The target is an ABM domain-containing protein from Rhodobacterales.

Target sequence: MTRHIQWLLEMNVRDDDIEAVEQLVDEMVEATRANEPGALIYEYYLSEDRRRCSVVERYADSAAVMEHLKNFEEHFAERFFALFEPSVFRVYGPANEDVRNALGSLGATFDIGVGGFIR

Starting binder sequence: SEDKVRLAIFFSYIALKFYLKNGASPEALQGLKNLLKDVPEEYREEALRYHDEGNMEEAYKLIKMLYKRIKQ

The predicted pose of the binder on its target:
């Protein structure tokens, strides 16, 4: 089993300002891609009616998660919660205590691995 | 470190907003307690006291003040 931490986060989109959503997502994706080599998957998806946004994320380990959370809080958190209301948050993998405390505050559940591989 | 303190304030703030509206499970309350242990030392005892007493409103007011300070 890897040390990877990944999750599915689903969010309700608070307003119909899709331009603001797309702009924020573009900025978060570019910053994460440029600054966080430990972020292995970072993908945002809008539902067809644009009322739900889902994020699929994967990090090399808990330290990479904490680095992402630092950057997120510093640069994006206020805009993020102005646009999104989290509704489903499922975390997979061997998250350490710091990650569990932080993401648990957003309502995350934490599931243990039982098998699998990544190429 | 300063990053850990900043994140503790942030996640405590988000959690308290949520819990005042929705209530909190025993696991959520333990997670909040762990975060409060990392807030600035001069406020830590007061924050933990409010938490342990179930006084989430006063915990929220204190943490909100700290959060506003770090965003200035």
């Amino acid at each position: 089993m890897t040390r990877h931490i990944q999750w599915l986060l689903e969010m309700n989109v608070r307003d119909d300002d899709i331009e603001a959503v797309e702009q924020l997502v573009d900025e978060m994706v570019e910053a994460t891609r440029a600054n966080e080599p430990g972020a292995l998957i970072y993908e945002y998806y809008l539902s067809e009616d644009r009322r739900r946004c889902s994020v699929v994320e994967r990090y090399a380990d808990s330290a990479a998660v904490m680095e992402h959370l630092k950057n997120f809080e510093e640069h994006f958190a206020e805009r993020f919660f102005a646009l999104f209301e989290p509704s489903v948050f499922r975390v997979y993998g061997p998250a350490n205590e710091d990650v569990r405390n932080a993401l648990g505050s957003l309502g995350a559940t934490f599931d243990i691995g039982v098998g699998g591989f990544i190429r | 470190s300063e990053d850990k303190v900043r994140l503790a304030i942030f996640f405590s703030y988000i959690a308290l907003k949520f819990y005042l509206k929705n209530g909190a499970s025993p696991e959520a309350l333990q997670g909040l307690k762990n975060l409060l242990k990392d807030v600035p030392e001069e406020y830590r005892e007061e924050a933990l006291r409010y938490h342990d007493e179930g006084n989430m409103e006063e915990a929220y007011k204190l943490i909100k003040m700290l959060y506003k300070r770090i965003k200035q």

Every structure and binding outcome described here is a computational prediction, not a measurement.

The first mutant applies Y19H+L35Y to the starting binder, which serves as the template until a better design replaces it. Binder Tyr19, in helix 1, grazes target Gly104 and Ser105, while Leu35, in helix 2, rests against target Asn101. Predicted binding is greatly reduced, and neither edit is kept. His19 hydrogen-bonds to the backbone of target Ser105, and Tyr35 adds contact with target Ala102, so the contacts do not explain the loss.

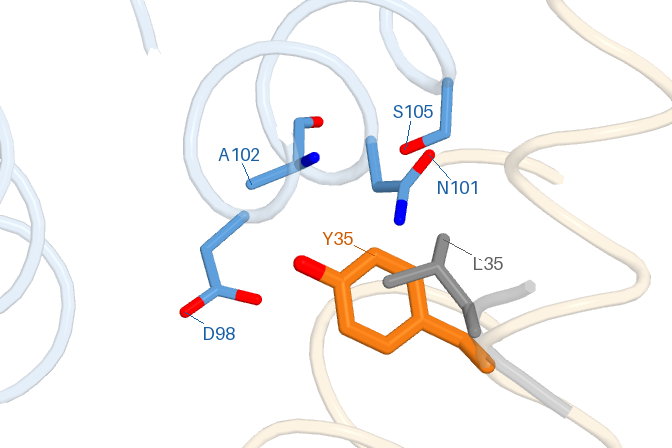
L35Y beside target Asp98, Asn101, Ala102 and Ser105, with the old side chain gray, the new one orange and target residues blue. In every panel, a dashed line is a polar contact in that particular model; the text counts only contacts that most of the models share.

F11S+I70Y replaces Phe11, which sits in helix 1 against target Leu69, Ala102 and Leu106, and Ile70, a helix 4 residue with no lasting target contact. Computed binding falls sharply, and the template stays. The mutant cannot be placed reliably on the target. A small polar serine probably covers this hydrophobic patch poorly, although the edits are not tested separately.

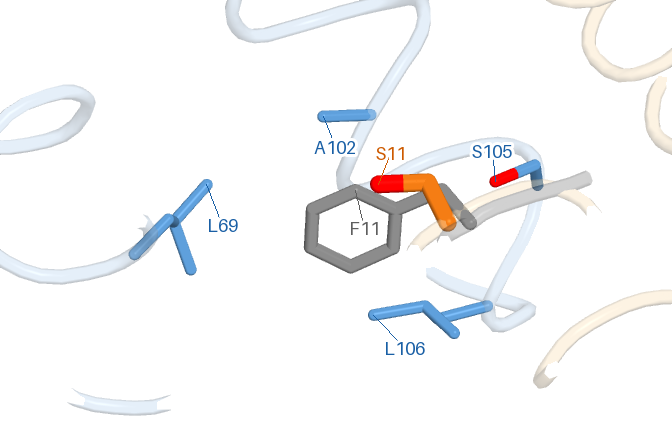
F11S with target Leu69, Ala102, Ser105 and Leu106.

In F18M+I70K, neither original residue, Phe18 in helix 1 or Ile70 in helix 4, touches the target consistently. Predicted binding is improved, and this mutant becomes the template. Met18 lies against target Leu106, binder Lys21 gains a salt bridge to target Glu85, and binder Lys70 finds no steady partner. Flexible methionine may reach a nonpolar surface that the rigid ring misses, but the gain belongs to the pair.

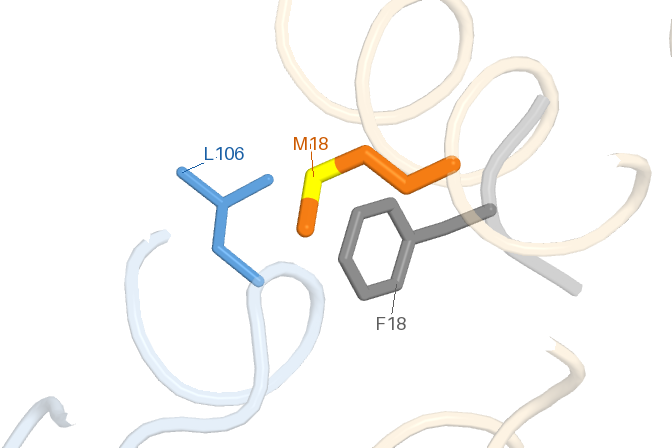
F18M with target Leu106.

N22R+K70M alters Asn22, which brushes target Glu85 from helix 1, and binder Lys70, which has no stable contact. Computed binding goes up, so both edits are carried forward. Arg22 hydrogen-bonds to the backbone of target Pro86, Met70 lightly touches target Glu73, and binder Tyr67 gains a hydrogen bond to target Glu78. The benefit could come from arginine's longer reach, a better seating of helix 4, or both.

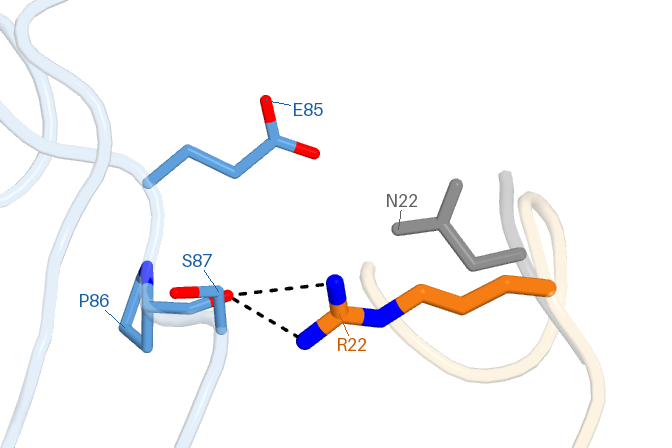
N22R near target Glu85, Pro86 and Ser87.

G31A adds a methyl group in helix 2, where Gly31 only skims target Asn101 and Ser105. The edit is predicted to boost binding greatly and joins the template. Ala31 nestles against target Asn101, Gly104 and Ser105, although binder Leu35 loses contact with target Ala102. The methyl probably fills a shallow gap against the target helix, and alanine may also steady the binder's own helix better than glycine does.

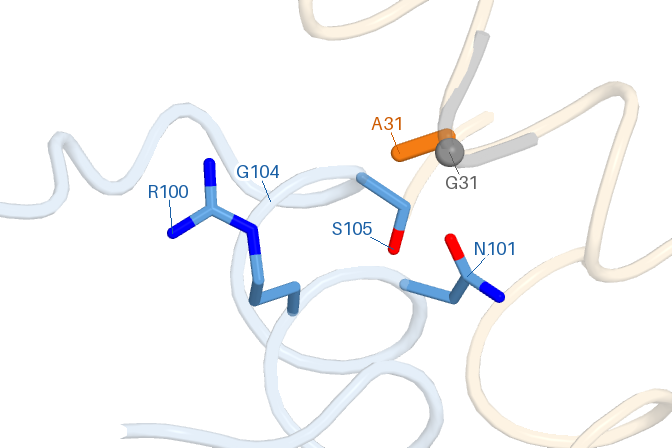
G31A facing target Arg100, Asn101, Gly104 and Ser105.

K4Q+A15L changes two helix 1 residues: Lys4 forms a salt bridge with target Asp98, and Ala15 abuts target Ser105. Predicted binding drops steeply, and the pair is set aside. Gln4 hydrogen-bonds to Asp98 and Leu15 still meets Ser105, but binder Met18, Tyr19 and Lys21 lose their respective contacts with target Leu106, Ser105 and Glu85. The larger leucine may wedge this stretch of helix away from the target, and the lost charge pair may add to the cost.

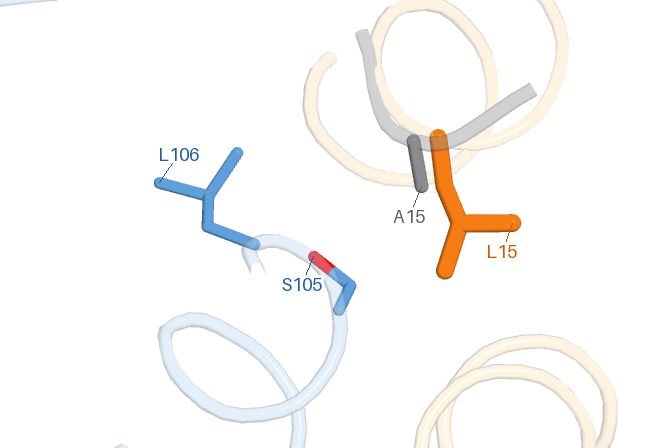
A15L next to target Ser105 and Leu106.

F10Y+A31L edits Phe10 in helix 1, which contacts target Phe72, Glu73, Ala77 and Phe81, and Ala31, which contacts target Asn101, Gly104 and Ser105. Computed binding goes far down, leaving the template in place. Tyr10 no longer meets the target phenylalanines, Leu31 loses Asn101, and the bonds from binder Lys21 to target Glu85 and from binder Arg22 to target Pro86 disappear. Leucine may be too large for the gap that alanine fills, though the tyrosine could also be responsible.

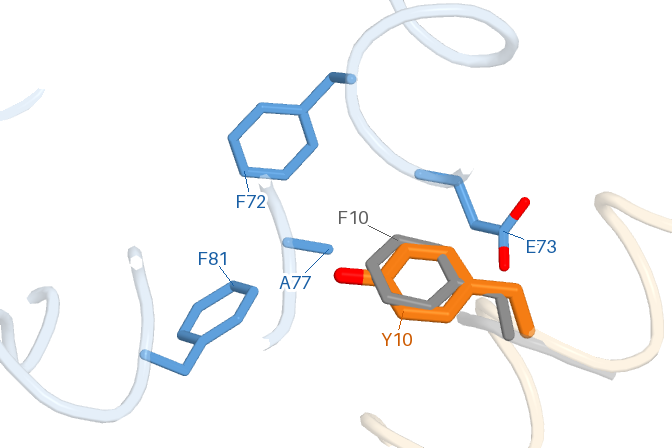
F10Y among target Phe72, Glu73, Ala77 and Phe81.

F10L alone removes the ring that lies against target Phe72, Glu73, Ala77 and Phe81. Predicted binding is essentially unchanged, and the template keeps Phe10. Leu10 retains only Glu73 and Ala77 of these partners. Elsewhere, binder Arg6 and Leu35 gain packing against target Glu73 and Ala102, respectively, while binder Leu7 loses target Lys70. A nonpolar side chain seems sufficient here, even without the aromatic contacts.

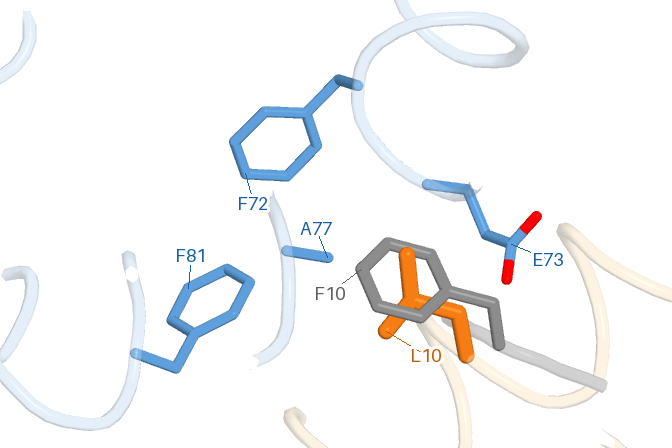
F10L with target Phe72, Glu73, Ala77 and Phe81.

D3L+L35F replaces Asp3 in helix 1, which leans on target Lys70 and forms a salt bridge with it, and Leu35, which touches target Asn101. The pair is predicted to diminish binding severely and is not retained. Leu3 still touches Lys70 but cannot pair with its charge, and Phe35 adds target Ala102. Binder Leu7 loses target Lys70, and binder Lys71 loses its hydrogen bond to the backbone of target Glu73. The missing salt bridge is a plausible cause, as is a ring at position 35, a feature shared with Y19H+L35Y.

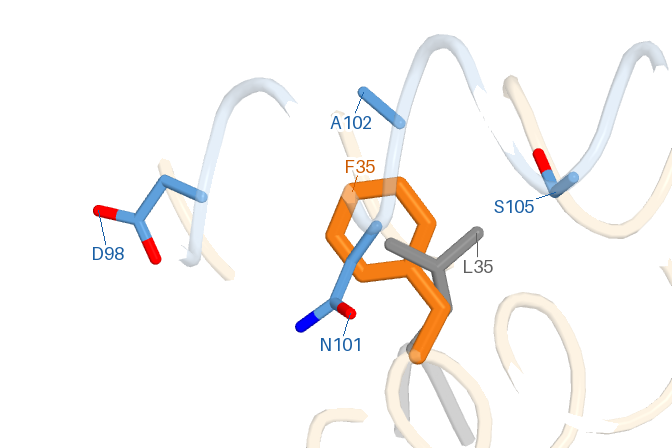
L35F beside target Asp98, Asn101, Ala102 and Ser105.

L7D+F10Y changes Leu7, which lies in helix 1 against target Leu69 and Lys70, together with Phe10 and its contacts around target Ala77. Computed binding is much lower, so the template stands. Asp7 touches target Met66 instead, and Tyr10 keeps only target Glu73. Binder Phe11 and Ile14 lose target Leu106 and Phe81, respectively, and binder Arg6 comes near the like charge of target Lys70. A carboxylate in a nonpolar contact probably unsettles the helix, with an unknown contribution from the tyrosine.

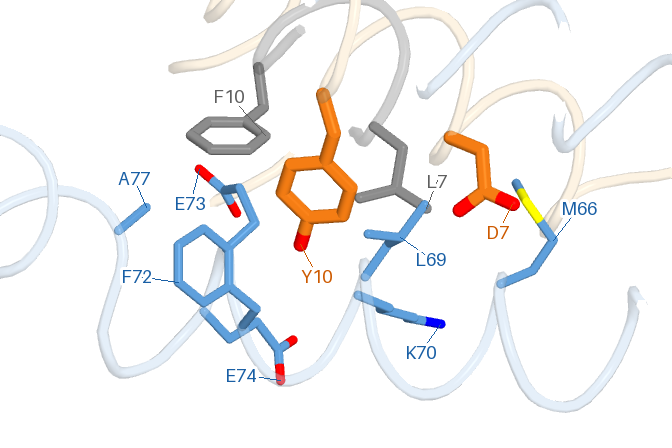
L7D+F10Y with target Met66, Leu69, Lys70, Phe72, Glu73 and Ala77.

F10L+F11I exchanges neighboring rings for aliphatic side chains. Phe10 meets target Phe72, Glu73, Ala77 and Phe81, while Phe11 covers target Leu69, Ala102 and Leu106. Predicted binding is reduced, and both phenylalanines stay. Leu10 makes the same contacts as it does alone, while Ile11 keeps Ala102 and Leu106 but misses Leu69. Since F10L by itself is tolerated, the likely cause is that the shorter, branched isoleucine cannot span the patch.

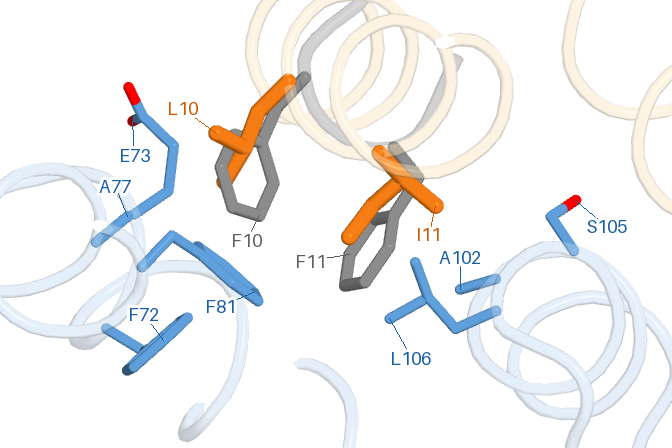
F10L+F11I with target Phe72, Glu73, Ala77, Phe81, Ala102 and Leu106.

A31S adds a hydroxyl to the alanine facing target Asn101, Gly104 and Ser105. Computed binding holds about level, and Ala31 remains. Ser31 keeps the same partners. Taken with the glycine and leucine variants, this suggests that the site favors a small side chain and accepts some polarity.

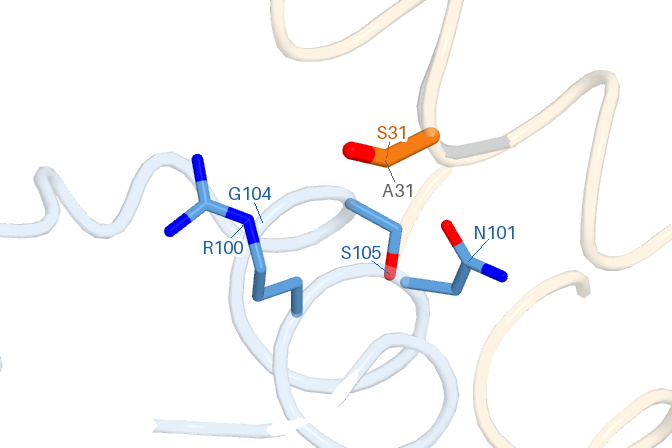
A31S facing target Arg100, Asn101, Gly104 and Ser105.

R22D reverses the charge of Arg22, which in the template forms a salt bridge with target Glu85 and a hydrogen bond to the backbone of target Pro86. There is little change in predicted binding, and the edit is not adopted. Asp22 loses both bonds and puts its negative charge near Glu85. The contacts do not account for this tolerance, though water may screen charges at this site.

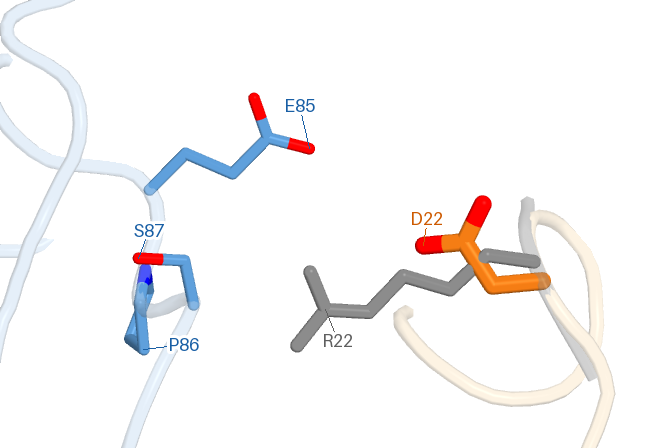
R22D near target Glu85, Pro86 and Ser87.

Y19S shortens Tyr19, which hydrogen-bonds to the backbone of target Ser105. Predicted binding is about the same, so the tyrosine stays. Ser19 has no persistent target contact, while binder Ala28 now touches Ser105. Either the hydrogen bond is worth little or the new packing offsets its loss.

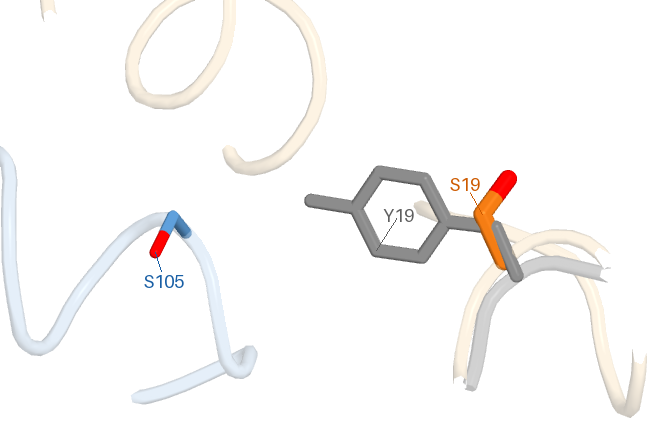
Y19S with target Ser105.

F10Y+Y19F adds a hydroxyl to Phe10, beside target Phe72, Glu73, Ala77 and Phe81, and removes the one linking Tyr19 to target Ser105. Computed binding goes down, and the template is retained. Tyr10 keeps only Glu73 and Ala77, and Phe19 just grazes Ser105. The tolerance of Y19S makes F10Y the likelier cause. Because Leu10 gives up the same aromatic contacts without penalty, the difficulty may lie in accommodating the polar hydroxyl.

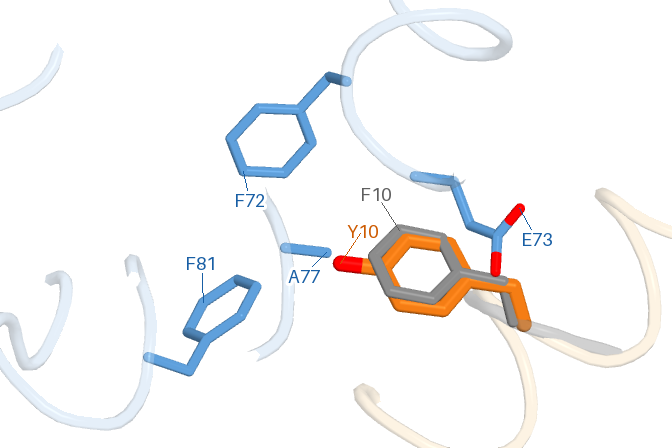
F10Y beside target Phe72, Glu73, Ala77 and Phe81.

Y19L puts an aliphatic residue in place of the tyrosine bonded to the backbone of target Ser105. Predicted binding is effectively unchanged, and the edit is left out. Like serine, Leu19 makes no steady contact, and binder Ala28 again meets Ser105. Position 19 appears to need neither the ring nor the hydroxyl.

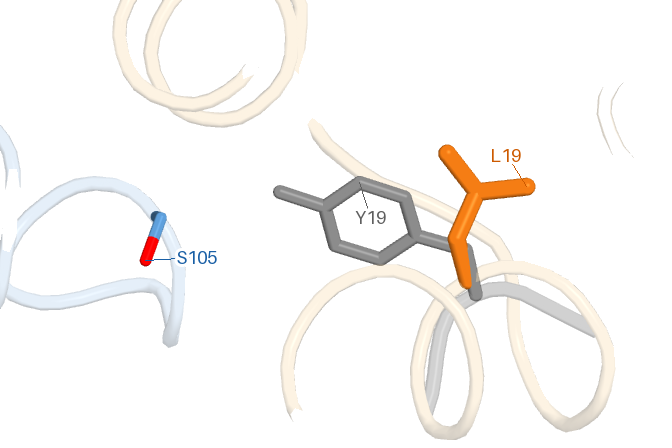
Y19L with target Ser105.

L32Q introduces an amide in helix 2, where Leu32 makes only glancing contact with target Ser105. Computed binding hardly moves, and the template keeps leucine. Gln32 touches Ser105 just as lightly, while binder Phe11 and Leu35 gain target Leu103 and Ala102, respectively. The position is probably too peripheral for its polarity to matter much.

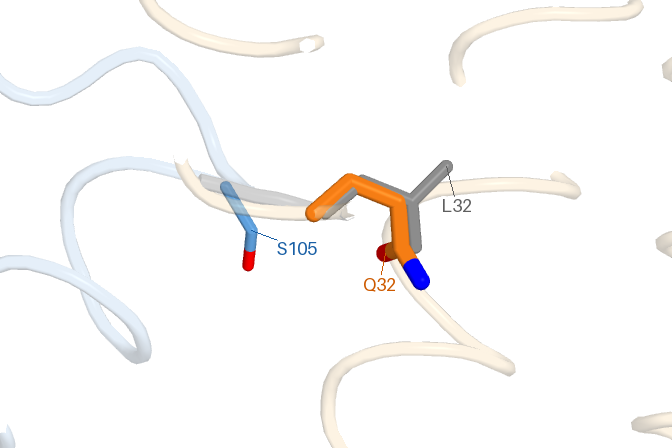
L32Q near target Ser105.

F10Y+F11Y adds hydroxyls to both Phe10, against target Phe72, Glu73, Ala77 and Phe81, and Phe11, against target Leu69, Ala102 and Leu106. Predicted binding is strongly reduced, and neither edit is kept. Tyr10 again loses the target phenylalanines. Tyr11 hydrogen-bonds to the backbone of Leu69 but gives up Ala102, and binder Leu7 loses Leu69. The new bond apparently does not repay the cost of placing polar groups in these hydrophobic sites.

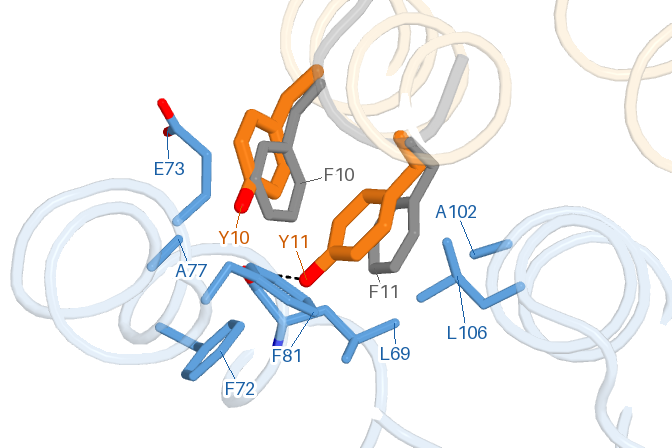
F10Y+F11Y with target Leu69, Phe72, Glu73, Ala77, Phe81, Ala102 and Leu106.

R22Q+K37Y replaces Arg22, bonded to target Glu85 and Pro86, and Lys37, a helix 2 residue without a regular target partner. Computed binding stays much the same, and the template is kept. Gln22 only brushes Glu85, and Tyr37 makes no lasting contact. Together with R22D, this suggests that the arginine's bonds are dispensable in this template and may not explain the gain from N22R+K70M.

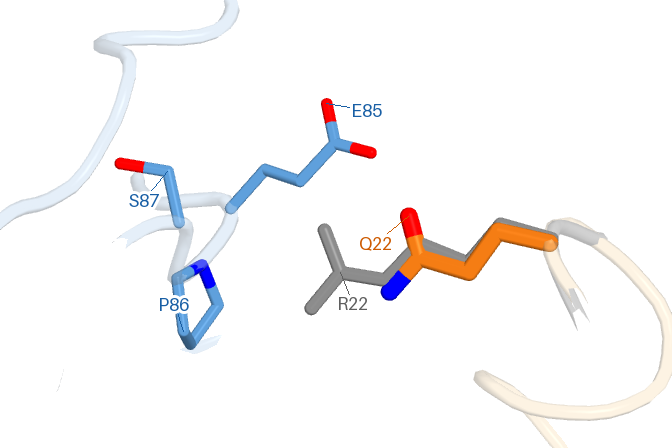
R22Q near target Glu85, Pro86 and Ser87.

The best design in the series carries F18M+N22R+G31A+I70M. Its predicted binding is greatly improved over the start, and its interface is modelled with confidence.

Final binder sequence: SEDKVRLAIFFSYIALKMYLKRGASPEALQALKNLLKDVPEEYREEALRYHDEGNMEEAYKLIKMLYKRMKQ

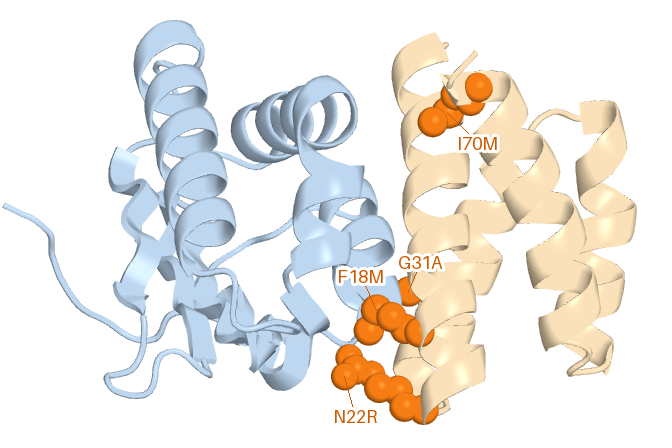
The final complex, with the target pale blue, the binder pale orange and side chains that differ from the start as orange spheres.

Against this target, the predictions favor a hydrophobic face on binder helix 1. Leu7 covers target Leu69 and Lys70, Phe11 spans target Leu69, Ala102 and Leu106, and Ile14 and Met18 add further packing around Leu106. Position 11 does best with phenylalanine, while position 10 accepts phenylalanine or leucine. Every mutant with Asp7, Tyr10, or serine, isoleucine or tyrosine at position 11 has reduced predicted binding, although each carries a second edit.

Where the binder meets the target helix from Asn101 to Ser105, the predictions favor modest size. The clearest case is binder position 31, where alanine is much preferred to glycine and serine serves about as well. Paired edits also caution against leucine at binder positions 15 and 31 and aromatic rings at position 35.

Around this core, the predictions support keeping the salt bridges from binder Asp3 to target Lys70 and from binder Lys4 to target Asp98, though neither is tested alone. Binder positions 19, 22, 32 and 37 tolerate substitution. Overall, computed binding appears to depend more on closely fitted nonpolar packing than on additional polar bonds at the margins.